Biochemist: The target is a PepSY domain-containing protein from Xanthomonadales, possibly a single domain of it. Where does our 64-residue minibinder sit?

The target sequence is MFKAMTLAALLSAVGPVLATEPQRVAFTSIGKARIGMSERTLVRALGAPLTHVAAEVEEEGCFYASGRDLPQGVGLMMIDGRLARIDVSEGGVPTMSGAEVGTSEAKLKQLYGTRLIQQPHAYTGQEGHYLTVQSDDGRYGIRFETDGAWVTSFYAGTAKSIQYIEGCQ

The starting binder is MTRRERRRYRILSAILEPLYKILKALIRALFRSGDPGEIAELQRQVRETRREFREAKRERRALQ

Predicted complex (target, then binder):
């Protein structure tokens, strides 16, 4: 009785992690990173350099970058030197409407309603889907990939860039 | 599509699915890595996996 309660209170002091709101993905942004920014502008906005991480040698004008100031599981697709798409492969990074990796298809349909367009997934058999919502002007979108029950990844960006389901070609 | 073409389409689809999943996993690992040597090896694996994927995808597309 004398010290167990005090110890439990001290163990609960993980405040810095709990005090930080998650960065949310909009049609055109995550935090200070916005679709259309050059790498130089992104580095300035994020306050840290980007690491080039995938496929740039083989894909003309297209590569992935990562940065320490982005949430875990977030990658930036750069096309012709500008941010085109934000890729999310882990939970804990929601869209503005609250969808994330691990959200059910039923919940997605609840969050986005009739704006959400479902299509069969090209590569995951009959069970996987693409579920896509467009911005009002149709220039941007968010595509969710599912296993038939749950979101496994999603990406937000220009209408053209979200068609690259394999990533940089 | 003939019976033989449908069978080949299913075989190619069975090949494409794991290749797609491997490619996604490799790109996810690249987003998590901070080690230059690991990044270089993952990039090599991405290039090889994507080459195999594109070959199978191209063949499957030709059946449609």
């Amino acid at each position: 009785m004398f010290k167990a309660m005090t110890l439990a209170a001290l163990l609960s002091a993980v405040g810095p992690v709990l005090a930080t709101e998650p960065q949310r993905v909009a049609f055109t942004s995550i935090g200070k990173a916005r679709i259309g920014m050059s790498e130089r502008t992104l580095v300035r906005a994020l306050g840290a350099p980007l690491t080039h991480v995938a496929a740039e040698v083989e894909e003309e004008g297209c590569f992935y970058a990562s940065g320490r100031d982005l949430p875990q599981g977030v990658g930036l697709m750069m096309i012709d030197g500008r941010l085109a798409r934000i890729d999310v492969s882990e939970g804990g990074v929601p869209t503005m409407s609250g969808a994330e990796v691990g959200t059910s298809e039923a919940k997605l349909k609840q969050l986005y309603g009739t704006r959400l367009i479902q299509q069969p997934h090209a590569y995951t058999g009959q069970e996987g889907h693409y579920l896509t919502v467009q911005s009002d002007d149709g220039r941007y979108g968010i595509r969710f990939e599912t296993d038939g029950a749950w979101v496994t990844s999603f990406y937000a960006g220009t209408a053209k860039s979200i068609q690259y389901i394999e990533g940089c070609q | 599509m003939t019976r033989r073409e449908r069978r080949r389409y299913r075989i190619l689809s069975a090949i494409l699915e794991p290749l797609y999943k491997i490619l996604k996993a490799l790109i996810r690992a690249l987003f998590r890595s901070g080690d230059p040597g690991e990044i270089a090896e993952l990039q090599r694996q991405v290039r090889e996996t994507r080459r195999e994927f594109r070959e199978a995808k191209r063949e499957r597309r030709a059946l449609q």

Structural biologist: Its two helices lie across several target strands, bearing V53, Y64 and E145, and the surrounding loops, bearing E90, Y123 and E166. All structures and effects on binding here are computed predictions, not measurements. Each step is compared with the baseline, the best design so far.

Biochemist: What does R50F do, in the binder's second helix?

Structural biologist: The predicted affinity is essentially unchanged. Phenylalanine rests against target Q169 just as arginine does, so the positive charge seems dispensable. The starting design remains the baseline.

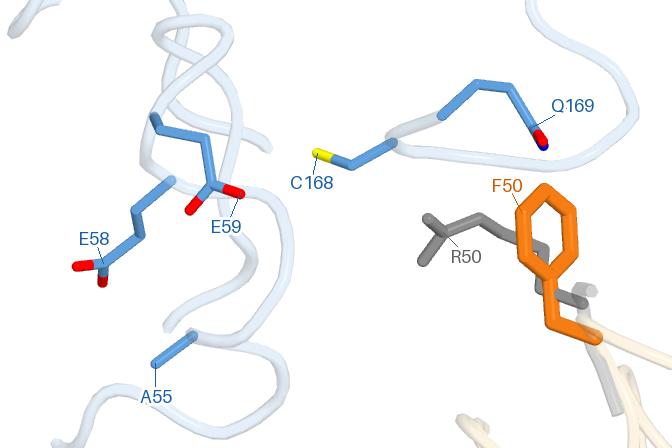
R50F near target C168 and Q169, with the old side chain gray, the new one orange and target residues blue. Only one of the repeated predictions is pictured each time, with dashes for its possible hydrogen bonds; only those that persist from model to model count as bonds in the text.

Biochemist: And V46Q, a turn earlier?

Structural biologist: It is expected to enhance affinity and joins the baseline. Valine has no stable contact with the target, and glutamine only grazes target A54. A polar side chain may suit this edge of the interface, but so light a touch does not explain the gain.

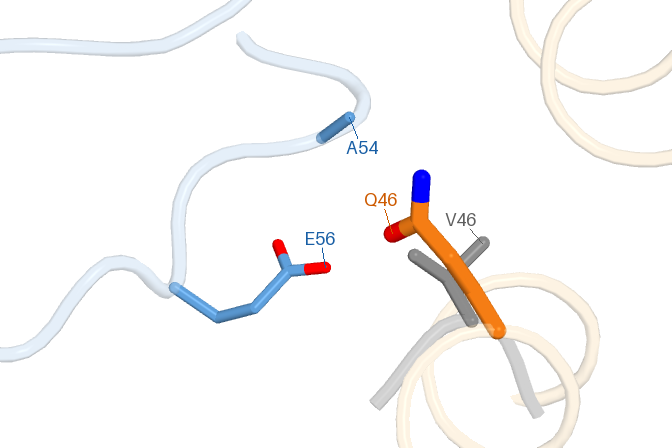
V46Q beside target A54 and E56.

Biochemist: What about F31I, in the first helix?

Structural biologist: The modelled interface deteriorates. The phenylalanine ring covers target V53, Y64, G73, V74, G75 and D87, whereas isoleucine reaches only the two glycines. Glycines leave the backbone exposed, which probably suits a flat ring better than a short, branched side chain. F31 stays.

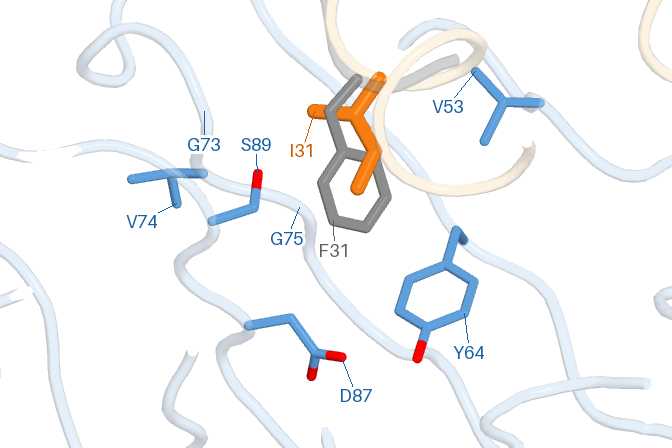
F31I among target V53, Y64, G73, G75 and D87.

Biochemist: How does Y20H fare, on the same helix?

Structural biologist: It is expected to hurt, so tyrosine remains. Binder Y20 packs against target H121 and Y123 and hydrogen bonds to E145 and the backbone of I165. Histidine keeps only the Y123 contact, presumably because it lacks the reach of tyrosine and its hydroxyl.

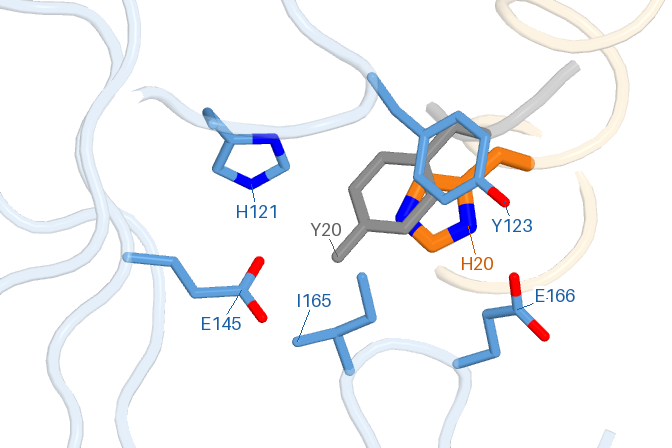
Y20H with target H121, Y123, E145 and I165.

Biochemist: Back at position 50, what does R50I give?

Structural biologist: No appreciable change is predicted, and the baseline stands. In that baseline, arginine forms a salt bridge with target E56 and a hydrogen bond with Q169. Isoleucine merely brushes C168 and Q169, suggesting that those polar bonds contribute little overall.

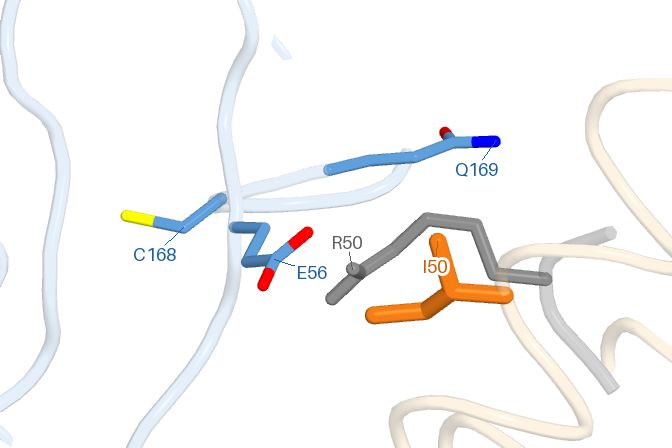
R50I near target E56, C168 and Q169.

Biochemist: Suppose K24I, L30Q and F31W come together in the first helix?

Structural biologist: The trio is expected to reduce affinity and is dropped. Binder I24 touches target E166 but loses lysine's salt bridge to E145 and hydrogen bond to S153. Q30 adds a hydrogen bond to the target's A54 backbone, and W31 keeps the ring's partners except V53. Binder Q43 also loses its bond to the V53 backbone. No single mutation can be blamed.

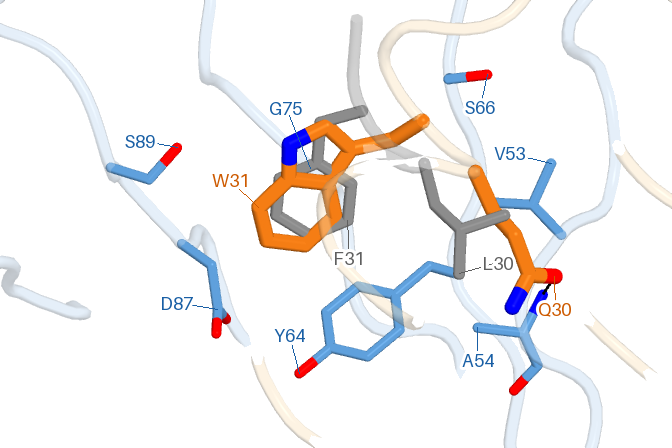
F31W and L30Q near target V53, A54, Y64 and G75.

Biochemist: What happens with L30V alone?

Structural biologist: The modelled interface deteriorates sharply, so leucine stays. Both side chains touch target V53, though the neighbouring binder F31 loses contact with target D87. That hardly accounts for so large an effect. Valine is shorter and less favorable in helices, which might unsettle the local packing.

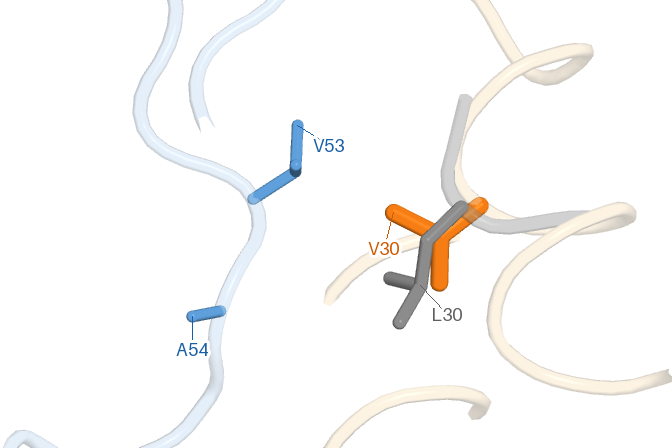
L30V beside target V53 and A54.

Biochemist: And R28I and R32L in the first helix, with Q43E in the second?

Structural biologist: Together they are expected to hurt badly, and none is kept. Binder position 28 still touches target S89, but L32 trades the salt bridge with E90 for packing against Q72. E43 loses glutamine's hydrogen bond to the target's V53 backbone and only skims V53 through A55. All three make the binder less positive, plausibly a drawback near acidic target residues, but their effects cannot be separated.

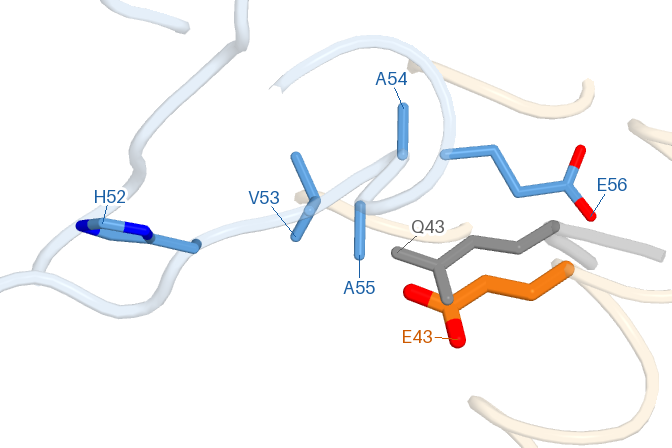
Q43E alongside target V53, A54, A55 and E56.

Biochemist: What does R28N do by itself?

Structural biologist: It is expected to reduce affinity and is set aside. Asparagine keeps arginine's contact with target S89 and even adds a hydrogen bond to it, so the contacts don't explain the decline. Asparagine's low helix propensity is one possibility.

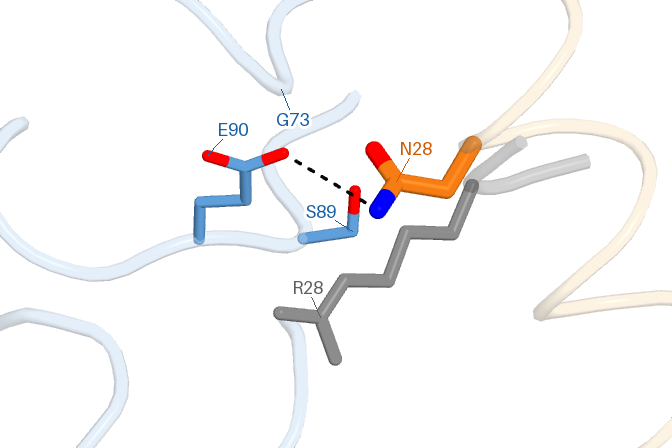
R28N near target S89 and E90.

Biochemist: How about L30Y and F31M, plus I39L in the second helix?

Structural biologist: The modelled interface deteriorates greatly, leaving the baseline as it is. Binder Y30 still meets target V53, and M31 gains S66 but gives up G73, V74 and D87. L39 loses isoleucine's contact with V53, and binder Q43 loses its backbone hydrogen bond there. The cluster around V53 seems disturbed, though the responsibility may be shared.

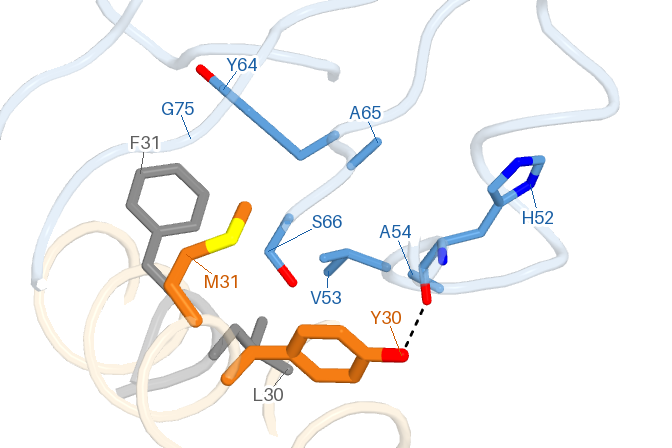
F31M and L30Y near target V53, Y64, S66 and G75.

Biochemist: And a charged residue, F31K?

Structural biologist: That is expected to reduce affinity severely and is discarded. Of the ring's partners on the target, lysine retains only V53 and forms no salt bridge with D87. Binder Q43 again loses its hydrogen bond. A flexible, charged chain is probably a poor cover for this patch.

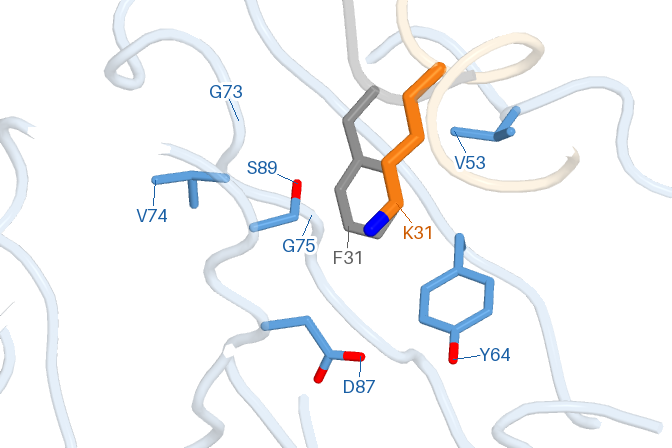
F31K among target V53, Y64, G75 and D87.

Biochemist: What does R50M bring?

Structural biologist: The modelled interface holds about level, so the baseline does not move. Methionine gives up arginine's bonds to target E56 and Q169 and just grazes E166. As with phenylalanine and isoleucine, a hydrophobic replacement appears to be tolerated without adding anything.

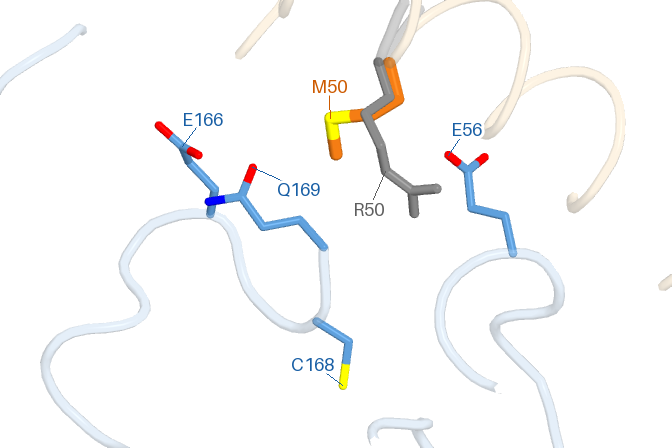
R50M near target E56, E166 and Q169.

Biochemist: What about K24F?

Structural biologist: It is expected to hurt greatly and is not adopted. The variant has no reliably predicted binding position, so its contacts cannot be described. Lysine faces target E145 and S153, and a bulky, nonpolar ring may fit poorly in that polar spot.

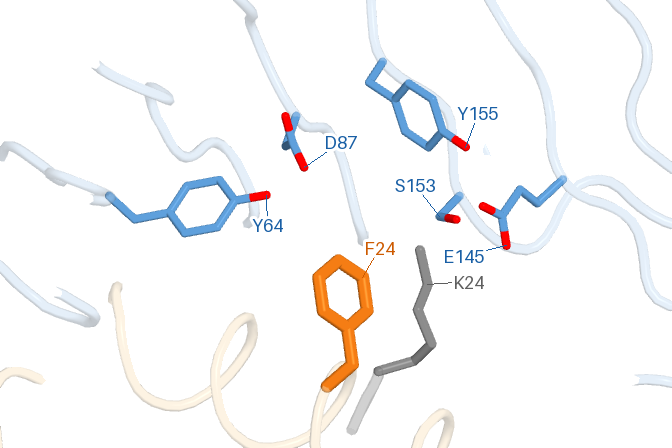
K24F laid onto the earlier design's pose, near target D87, E145 and S153.

Biochemist: And R50Y?

Structural biologist: The modelled interface improves, and Y50 enters the baseline. Tyrosine gives up arginine's bonds to target E56 and Q169 but still packs against Q169 and hydrogen bonds to E166. Binder K57 also gains packing against E166. Since phenylalanine makes no difference on the starting design, the hydroxyl is the likely advantage.

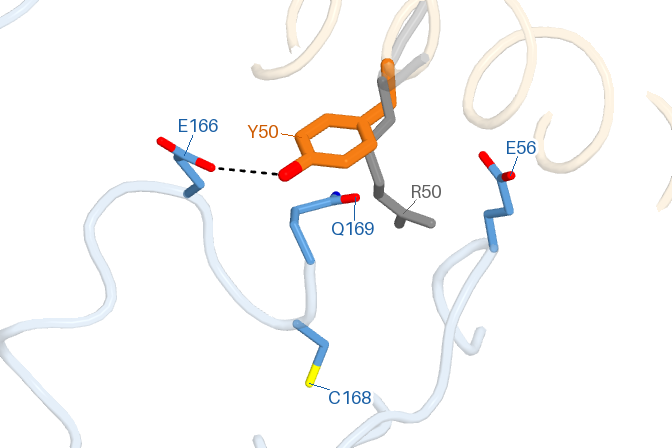
R50Y with target E56, E166 and Q169.

Biochemist: What comes of R10D, K24Q and R28A, all in the first helix?

Structural biologist: The combination is expected to help, and all three are carried forward. Binder position 10 has no lasting target contact either way. Q24 loses the salt bridge to target E145 and only brushes S153, while A28 leaves E90 and scarcely meets S89. Thinner contacts don't explain the gain, and no one mutation can take credit. Evidently neither K24 nor R28 is indispensable, so their earlier replacements may have suffered from what they introduced.

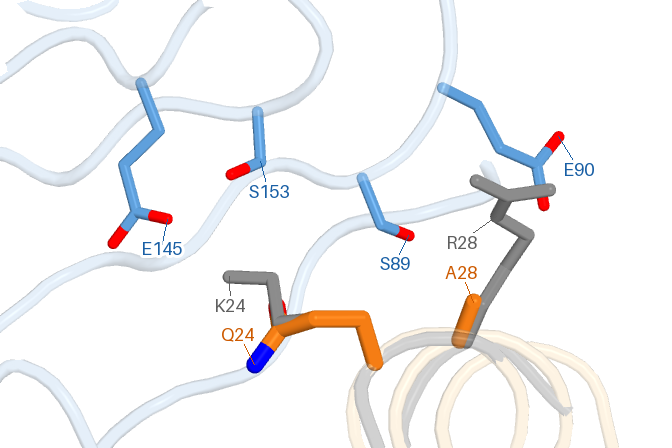
K24Q and R28A near target S89, E90, E145 and S153.

Biochemist: How does F31M fare alone, on this baseline?

Structural biologist: The modelled interface deteriorates drastically, so F31 remains. Methionine reaches target V53, Y64 and G75 but misses G73, V74 and D87. Binder I39 and Q43 stop packing against V53, and Y50 loses its bond to E166. Hydrophobicity alone seems insufficient, and the ring may also help seat the second helix.

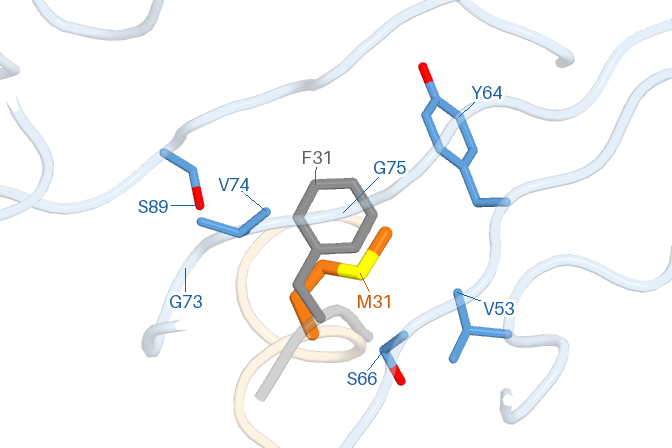
F31M among target V53, Y64, G73, V74 and G75.

Biochemist: And the same swap in the second helix, F53M?

Structural biologist: It is expected to reduce affinity and is left out. Methionine touches target Y123 and E166 as phenylalanine does, but binder Y50 loses its hydrogen bond to E166, and R60 loses its bond to the target's A122 backbone. The rigid ring perhaps holds those neighbours in place.

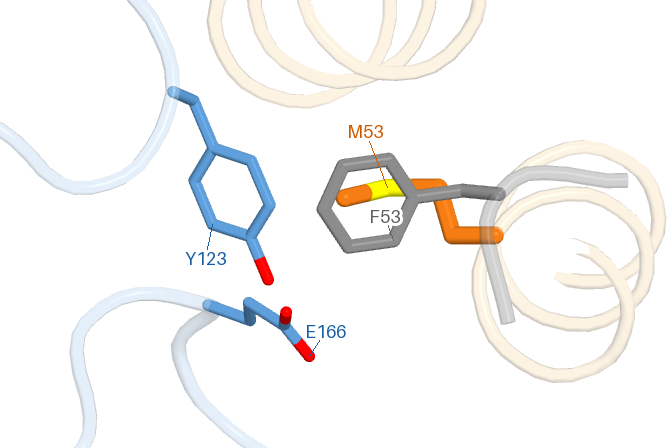
F53M beside target Y123 and E166.

Biochemist: What does Q46Y do?

Structural biologist: It is expected to hurt, so glutamine stays. Light contacts with target A54 and Q169 give way to equally light ones with A55, E166 and C168. The same Y50 and R60 hydrogen bonds disappear, and binder K57 leaves target Y123. The larger ring may nudge the helix without gaining useful packing.

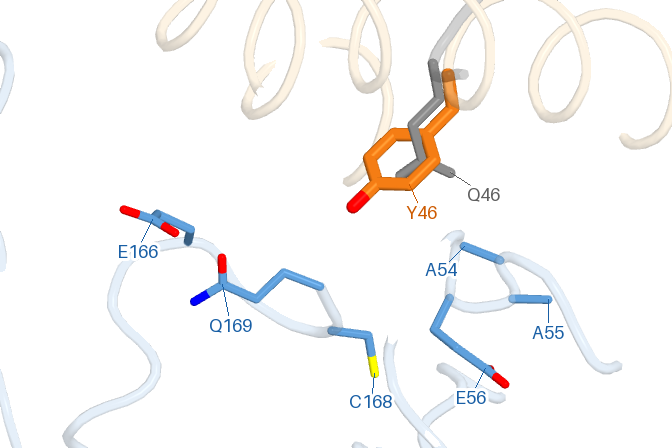
Q46Y near target A54, A55, E166, C168 and Q169.

Biochemist: Which design comes out best overall?

Structural biologist: The one carrying R10D, K24Q, R28A, V46Q and R50Y. Its interface is confidently modelled, and it is expected to bind far better than the starting design.

Its sequence is MTRRERRRYDILSAILEPLYKILQALIAALFRSGDPGEIAELQRQQRETYREFREAKRERRALQ

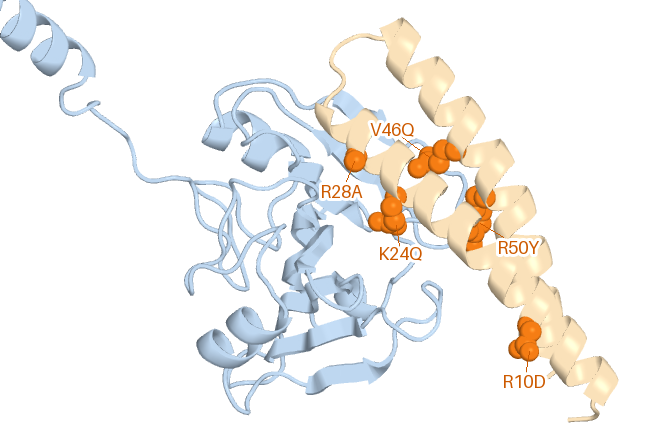
The final complex, with the target pale blue, the binder pale orange and side chains that differ from the start as orange spheres.

Biochemist: So what does this target want from a binder?

Structural biologist: The predictions favor aromatic side chains in two regions. In one, binder F31 covers the target's V53, Y64 and G73 to G75, with L30 beside it. In the other, binder Y20 and F53 meet target Y123, while the hydroxyls of Y20 and Y50 bond to target E145 and E166.

The favored design also retains binder L16, E17, I27 and I39 for packing, R32 and K57 for salt bridges to target E90 and E166, and Q43 and R60 for hydrogen bonds to the target backbone, though none is varied alone. Glutamine is preferred at binder position 46, while Q24 and A28 are supported only as a set with D10.

The predictions argue against nonaromatic residues at binder position 31, methionine at 53, histidine at 20, valine at 30, asparagine at 28, and bulky rings at 24 or 46. They also suggest that an extra hydrogen bond or salt bridge is no guarantee of a better design.